# Minibinder variants against a bacterial DUF4186 domain-containing protein

The target is a DUF4186 domain-containing protein from bacteria.

Target sequence: MSDSLDQRLAAIARHPFRAKFHLRGRDLATAELSGPSTMRWYAYDVIAKRLASAEPRKDGKQTPYRGHPVFVAQHATATCCRTCLERWHQIPKGRELTRAERTYVVDVICRWIEREVADGARSGP

Starting minibinder sequence: SARERRALRLAERWAPEVARELKAAMAAKGLDFSTVPDELGVELFRESIEKVAARHGVPPGPDFEILFQHLFKLVKRILQREAQ

Computed backbone of the complex, before any changes:
């Protein structure tokens, strides 16, 4: 799972648009201060509310570009809408996400955040 | 911003009430903060926040998500401190 997940993240990060997203400023601070358990719960909530249904409002394309670490992660990992989930993660649109699919998407988001937090700690003076 | 500061103050006020609702919801299923599966815990948490928001006449909206962010953090801290 983790090797496959890291390989997926690396493949997505080859795309210039996806590679541009990083946790900075307030979003980085939120990730550091909240901790991984809180990030995971928030990610589950966002996915359940915005993406899990068979036909979410506007395909889920209303994901903000900032304001929470999960939102930034969704754009960086192509988990921001059902079209992106289909293209980048082979999760068909047109049906409700399964529990396993919701967990997978949350794992992707949280792994990306974890890596950004680790990189942010090292890139500080 | 004023919007973010208002949301934080509201979250601080509601956090004990939401924590009580979440504990009751978990207890109804024979669970507590240490045993609840993550996905179920999040579902019960959102339901608890929505119940409290309804009592106070706060509709869903863009500011509601800022409130959720703060409540996730504050309520988990309350319950973690109460757990052994």
């Amino acid at each position: 799972m983790s090797d496959s997940l890291d390989q997926r993240l690396a493949a997505i990060a080859r795309h210039p648009f996806r590679a541009k997203f990083h946790l900075r400023g307030r979003d980085l601070a939120t990730a550091e201060l909240s901790g991984p358990s809180t990030m995971r719960w928030y990610a589950y909530d966002v996915i359940a509310k915005r993406l899990a249904s068979a036909e979410p409002r506007k395909d889920g394309k209303q994901t903000p570009y900032r304001g929470h670490p999960v939102f930034v992660a969704q754009h960086a990992t192509a988990t921001c809408c059902r079209t992106c989930l289909e293209r980048w993660h082979q999760i068909p649109k047109g049906r409700e996400l399964t529990r396993a699919e919701r967990t997978y998407v949350v794992d992707v988001i949280c792994r990306w955040i974890e890596r950004e937090v680790a990189d942010g700690a090292r890139s500080g003076p | 911003s004023a919007r973010e500061r208002r949301a934080l103050r509201l979250a601080e006020r509601w956090a004990p009430e939401v924590a009580r609702e979440l504990k009751a919801a978990m207890a109804a299923k024979g669970l507590d903060f240490s045993t609840v599966p993550d996905e179920l815990g999040v579902e019960l948490f959102r339901e608890s926040i929505e119940k409290v928001a309804a009592r106070h006449g706060v509709p869903p909206g863009p500011d509601f998500e800022i409130l959720f962010q703060h409540l996730f953090k504050l309520v988990k801290r309350i319950l973690q401190r109460e757990a052994q």

All structures and binding effects described here are computed predictions, not laboratory measurements.

## Trial 1: K76E + R77K

The prediction for K76E + R77K is binding about equal to that of the parent, meaning the best design so far, here the starting sequence. In binder helix 3, Lys76 hydrogen-bonds to target Ser37 and lies against Ser37, Thr38 and Trp41, whereas Glu76 only hydrogen-bonds to Thr38. Binder Arg77 grazes target Leu33, and Lys77 makes no lasting contact. The new bond may offset the losses, and the parent stays.

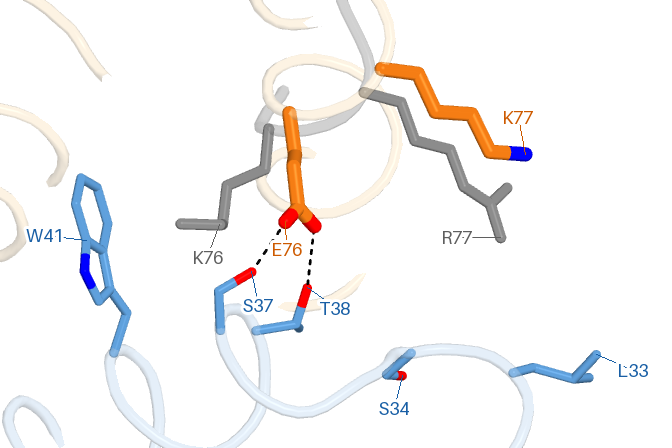
K76E + R77K, with old side chains in gray, new ones in orange, and target Leu33, Ser34, Ser37, Thr38 and Trp41 in blue. Each close-up shows one of several predicted models, with close polar atoms joined by dashes; the text follows the consensus of the predictions, so the two can differ.

## Trial 2: D38Y

Given D38Y, the variant is expected to fall short of the parent in binding. Asp38, in binder helix 2, hydrogen-bonds to target Trp41 and rests against Trp41 and Tyr44. The variant cannot be placed reliably, so a poor fit for the bulky, uncharged ring is only an inference.

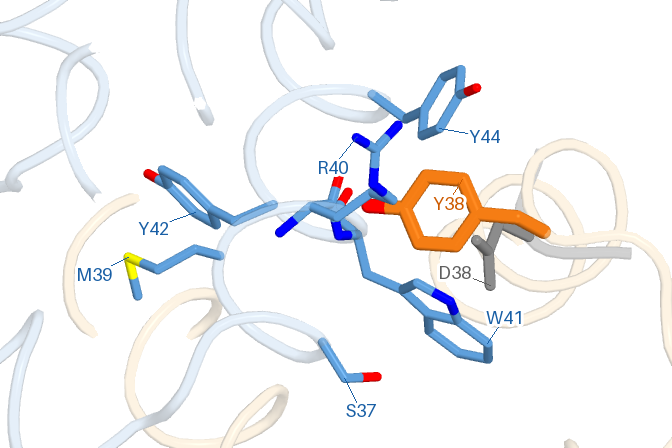
D38Y overlaid on the parent's pose, near target residues including Arg40, Trp41 and Tyr44.

## Trial 3: V42A

When V42A is introduced into the parent, predicted binding improves greatly. Val42, in binder helix 2, touches target Trp41, Tyr44 and Asp45, while alanine reaches only Trp41. However, binder Asp38 now meets target Arg40, and binder Phe68 meets target Asp45. The smaller side chain probably lets its neighbours settle closer to the target helix. This variant becomes the parent.

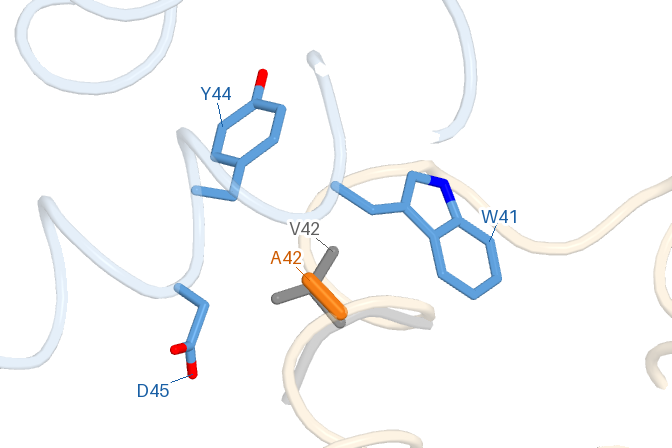
V42A with target Trp41, Tyr44 and Asp45.

## Trial 4: L40E

L40E is predicted to be neutral for binding. Neither leucine nor glutamate at this position in binder helix 2 keeps up any contact with the target, which may be why the added charge matters little. The replacement is not carried forward.

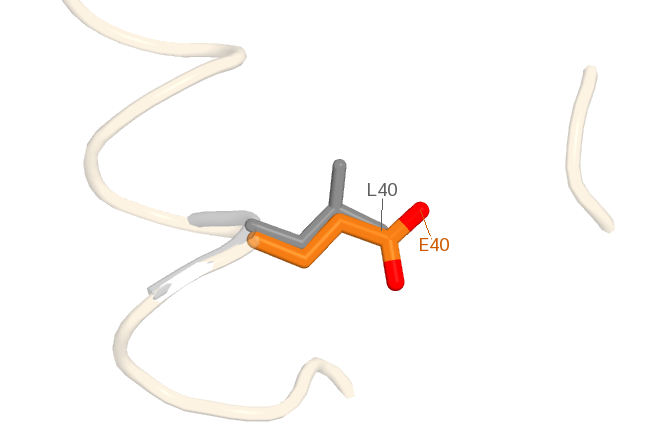
L40E, with no target residue near enough to draw.

## Trial 5: V36W

V36W renders the binder far less potent in the predictions. Val36, in the binder loop before helix 2, sits against target Trp41. No dependable pose emerges for the variant, but a tryptophan plausibly overfills a space that suits valine.

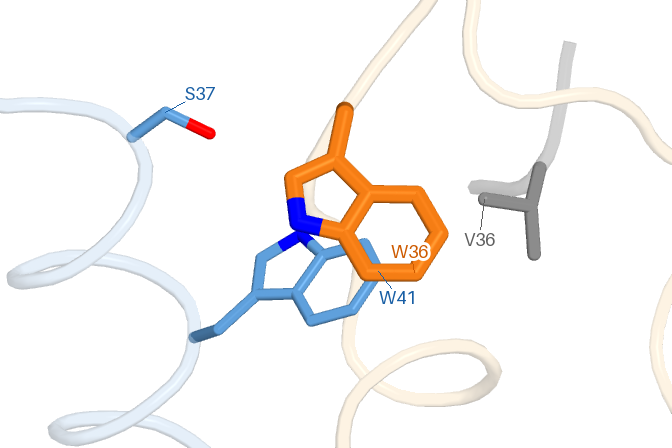
V36W overlaid on the parent's pose, with target Ser37 and Trp41.

## Trial 6: R46S

The modelled interaction between the target and the R46S variant suffers badly. Arg46, in binder helix 2, forms a salt bridge with target Asp45 and lies along target Lys49 despite their like charges. The variant's placement is uncertain, though a short, neutral serine seems unlikely to replace either the reach or the charge of arginine.

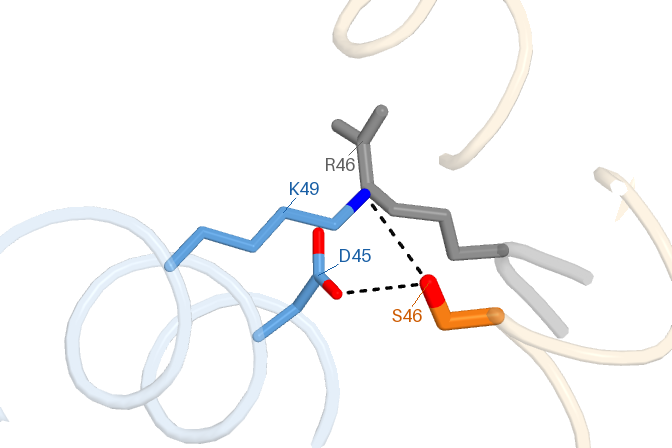
R46S with target Asp45 and Lys49.

## Trial 7: E39Q

The prediction for E39Q is weaker binding than the parent's. Glu39, in binder helix 2, leans on target Tyr44 and forms a salt bridge with target Arg102. Glutamine keeps the Tyr44 contact but loses the bridge, and binder Phe68 parts from target Tyr42. Since the two side chains are similar in size, charge is the likely cause.

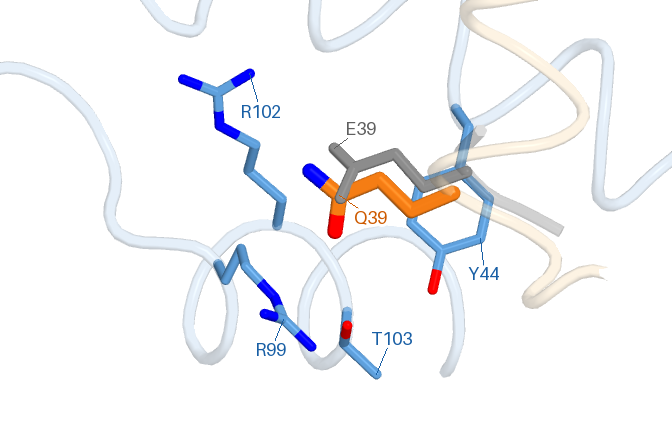
E39Q with target Tyr44, Arg99, Arg102 and Thr103.

## Trial 8: D38S

Given D38S, binding is expected to fall far short of the parent's. Binder Asp38 has a salt bridge to target Arg40 in this parent, besides its hydrogen bond to target Trp41. Serine still touches target Arg40 and Tyr44 but gives up the bridge and all contact with Trp41, suggesting that the carboxylate anchors this end of helix 2.

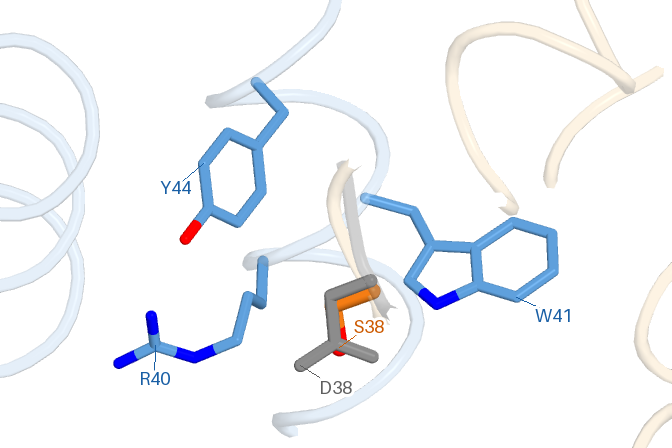
D38S with target Arg40, Trp41 and Tyr44.

## Trial 9: G41S

When G41S is introduced, computed binding weakens sharply. Gly41, in binder helix 2, only brushes target Trp41, and the serine variant has no trustworthy pose. Glycine may leave clearance for the target's indole ring that even a small side chain takes away.

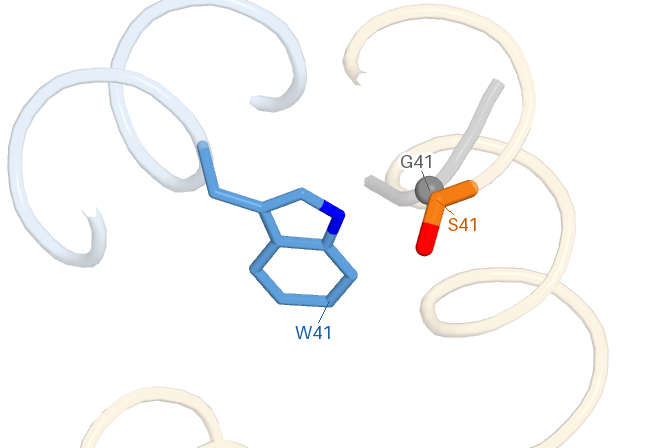
G41S with target Trp41.

## Trial 10: K76M

K76M is a predicted winner for binding. Methionine in binder helix 3 loses lysine's hydrogen bond to target Ser37 but still covers Ser37, Thr38 and Trp41. A flexible, nonpolar chain may offer the same packing without the cost of partly burying a charge. The parent now carries V42A + K76M.

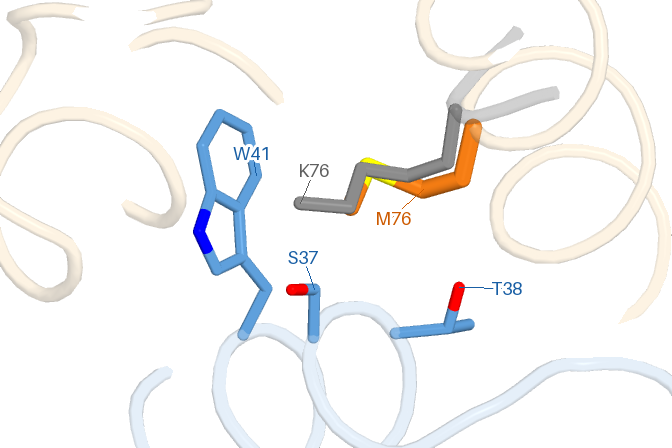
K76M with target Ser37, Thr38 and Trp41.

## Trial 11: D38M + Q80S

D38M + Q80S is predicted to render the binder much less potent. Binder Met38 touches target Arg40, Trp41, Tyr44 and Val106 but lacks aspartate's salt bridge and hydrogen bond. Ser80, in binder helix 3, loses glutamine's faint contact with target Ser34, Ser37 and Thr38.

Nearby, binder Glu39 trades its bridge to target Arg102 for a hydrogen bond to Thr103, while binder Ala42 and Glu43 gain contact with target Tyr44. The lost charge pairs probably outweigh these gains, although neither replacement is tested alone.

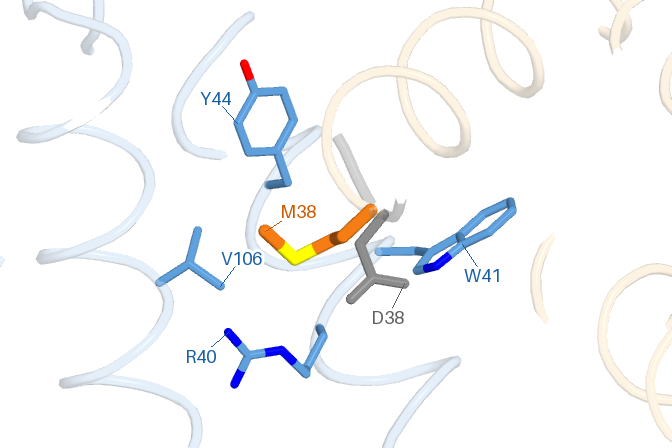
D38M with target Arg40, Trp41, Tyr44 and Val106.

## Trial 12: F45W

The computed interaction between the target and the F45W variant suffers heavily. Both phenylalanine and tryptophan at this site in binder helix 2 rest on target Trp41, so the contacts do not explain the drop. The larger ring may be hard to accommodate.

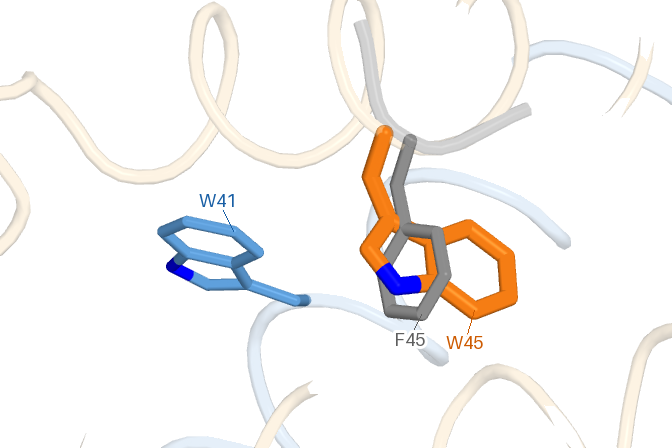
F45W with target Trp41.

## Trial 13: G41N + E65Y

For G41N + E65Y, the prediction is much weaker binding than the parent's. In the parent, binder Gly41 skims target Trp41, and Glu65 in binder helix 3 hydrogen-bonds to target Tyr42. The variant has no reliable placement. Crowding at binder position 41 would agree with G41S, but the two effects cannot be separated.

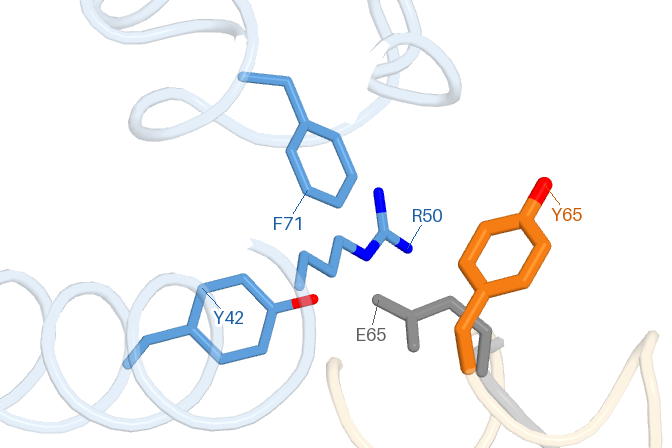
E65Y overlaid on the parent's pose, with target Tyr42, Arg50 and Phe71.

## Trial 14: D38Q + F72W

Given D38Q + F72W, the variant is expected to trail the parent in binding. Binder Gln38 stays against target Arg40, Trp41 and Tyr44, without the salt bridge or hydrogen bond. In binder helix 3, Trp72 meets target Trp41, Tyr42 and Asp45, as Phe72 does. Loss of the carboxylate would fit the other replacements of Asp38, though the share due to F72W is unknown.

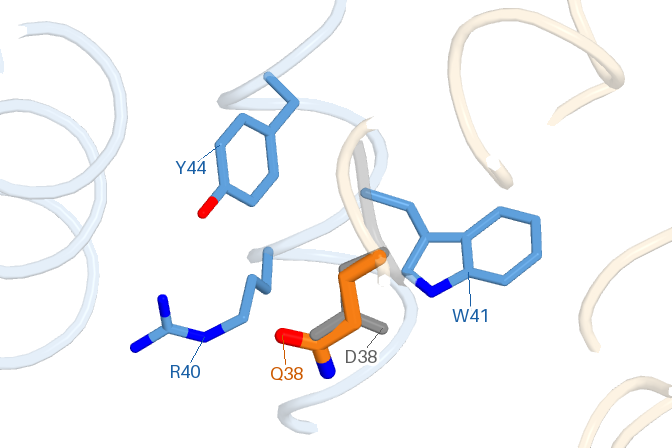
D38Q with target Arg40, Trp41 and Tyr44.

## Trial 15: M26R + Q80E

When M26R + Q80E is introduced, modelled binding weakens greatly. Position 26, in binder helix 1, has no persistent target contact with either side chain. Binder Glu80, like Gln80, only grazes target Ser34, Ser37 and Thr38. The contacts leave this result unexplained, though arginine might disturb the binder's own fold.

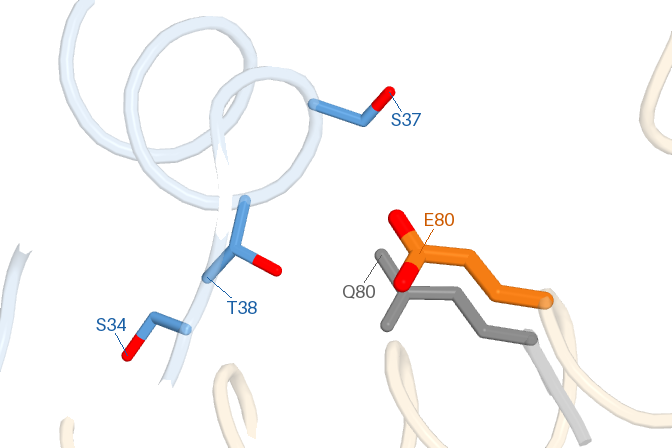
Q80E with target Ser34, Ser37 and Thr38.

## Trial 16: A42V + Q80R

A42V + Q80R is predicted to lose to the parent in binding by a wide margin. Binder Val42 regains target Tyr44 and Asp45. Binder Arg80 hydrogen-bonds to target Thr38 and the Ser34 backbone, and binder Gln69 to the backbone of target Gly67.

Meanwhile, binder Asp38, Arg46 and Phe68 lose their packing against target Arg40, Asp45 and Tyr42, respectively. Read with trial 3, this suggests that valine props the surfaces apart, although Q80R may contribute.

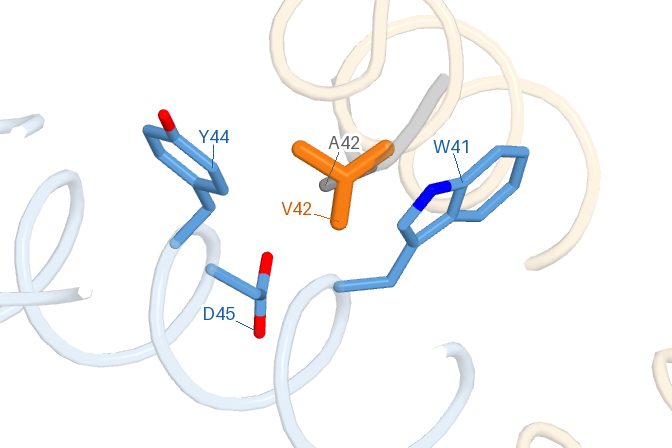
A42V with target Trp41, Tyr44 and Asp45.

## Trial 17: V36W + E65V

V36W + E65V is expected to render the binder far less potent. It replaces binder Val36, which rests on target Trp41, and binder Glu65, which hydrogen-bonds to target Tyr42. How the variant sits is unclear. V36W alone is very damaging in trial 5, so little can be concluded about E65V.

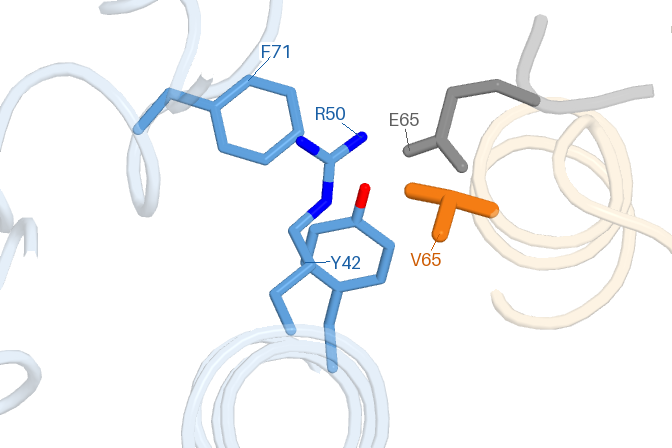
E65V with target Tyr42, Arg50 and Phe71.

## Trial 18: F45M + F68K

The predicted interaction between the target and the F45M + F68K variant benefits. Binder Met45 keeps phenylalanine's contact with target Trp41. In binder helix 3, Phe68 lies against target Tyr42 and Asp45, whereas Lys68 forms a salt bridge with Asp45. Binder Glu39 and Lys73 gain packing against target Arg102 and Ser34, respectively, although binder Glu65 now sits near the like-charged target Asp45.

Lysine plausibly suits that carboxylate better than a phenyl ring does, and methionine may mould around the target's indole, but neither replacement is isolated. Both are kept.

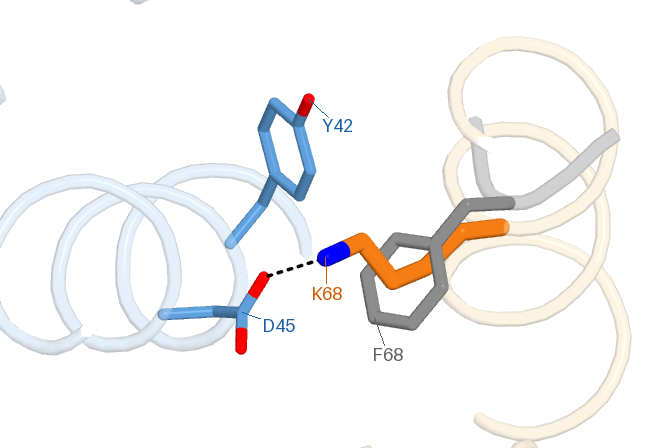
F68K with target Tyr42 and Asp45.

## The final design

The best design overall carries V42A + F45M + F68K + K76M and is predicted to bind far better than the starting minibinder.

Final sequence: SARERRALRLAERWAPEVARELKAAMAAKGLDFSTVPDELGAELMRESIEKVAARHGVPPGPDFEILKQHLFKLVMRILQREAQ

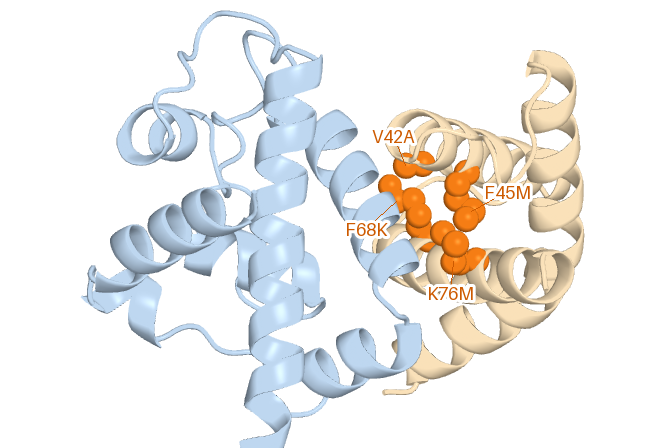
The whole final complex, with the target in pale blue, the binder in pale orange and side chains that differ from the start as orange spheres.

## What the target wants from a binder

The predictions favor a close, largely nonpolar fit around target Trp41, supplied by binder Phe33, Val36, Ala42, Met45, Phe72 and Met76. Room appears to matter as much as contact, with glycine preferred at binder position 41 and alanine at 42.

Around that centre they favor complementary charges. Binder Asp38 pairs with target Arg40 and hydrogen-bonds to target Trp41, and binder Glu39 pairs with target Arg102. The long, basic side chains of binder Arg46 and Lys68 both reach target Asp45.

On the binder, the predictions argue against tryptophan at 36 or 45, larger side chains at 41 or 42, and loss of charge at 38, 39 or 46. Variants that give up those charge pairs fare worse even when they gain contacts elsewhere.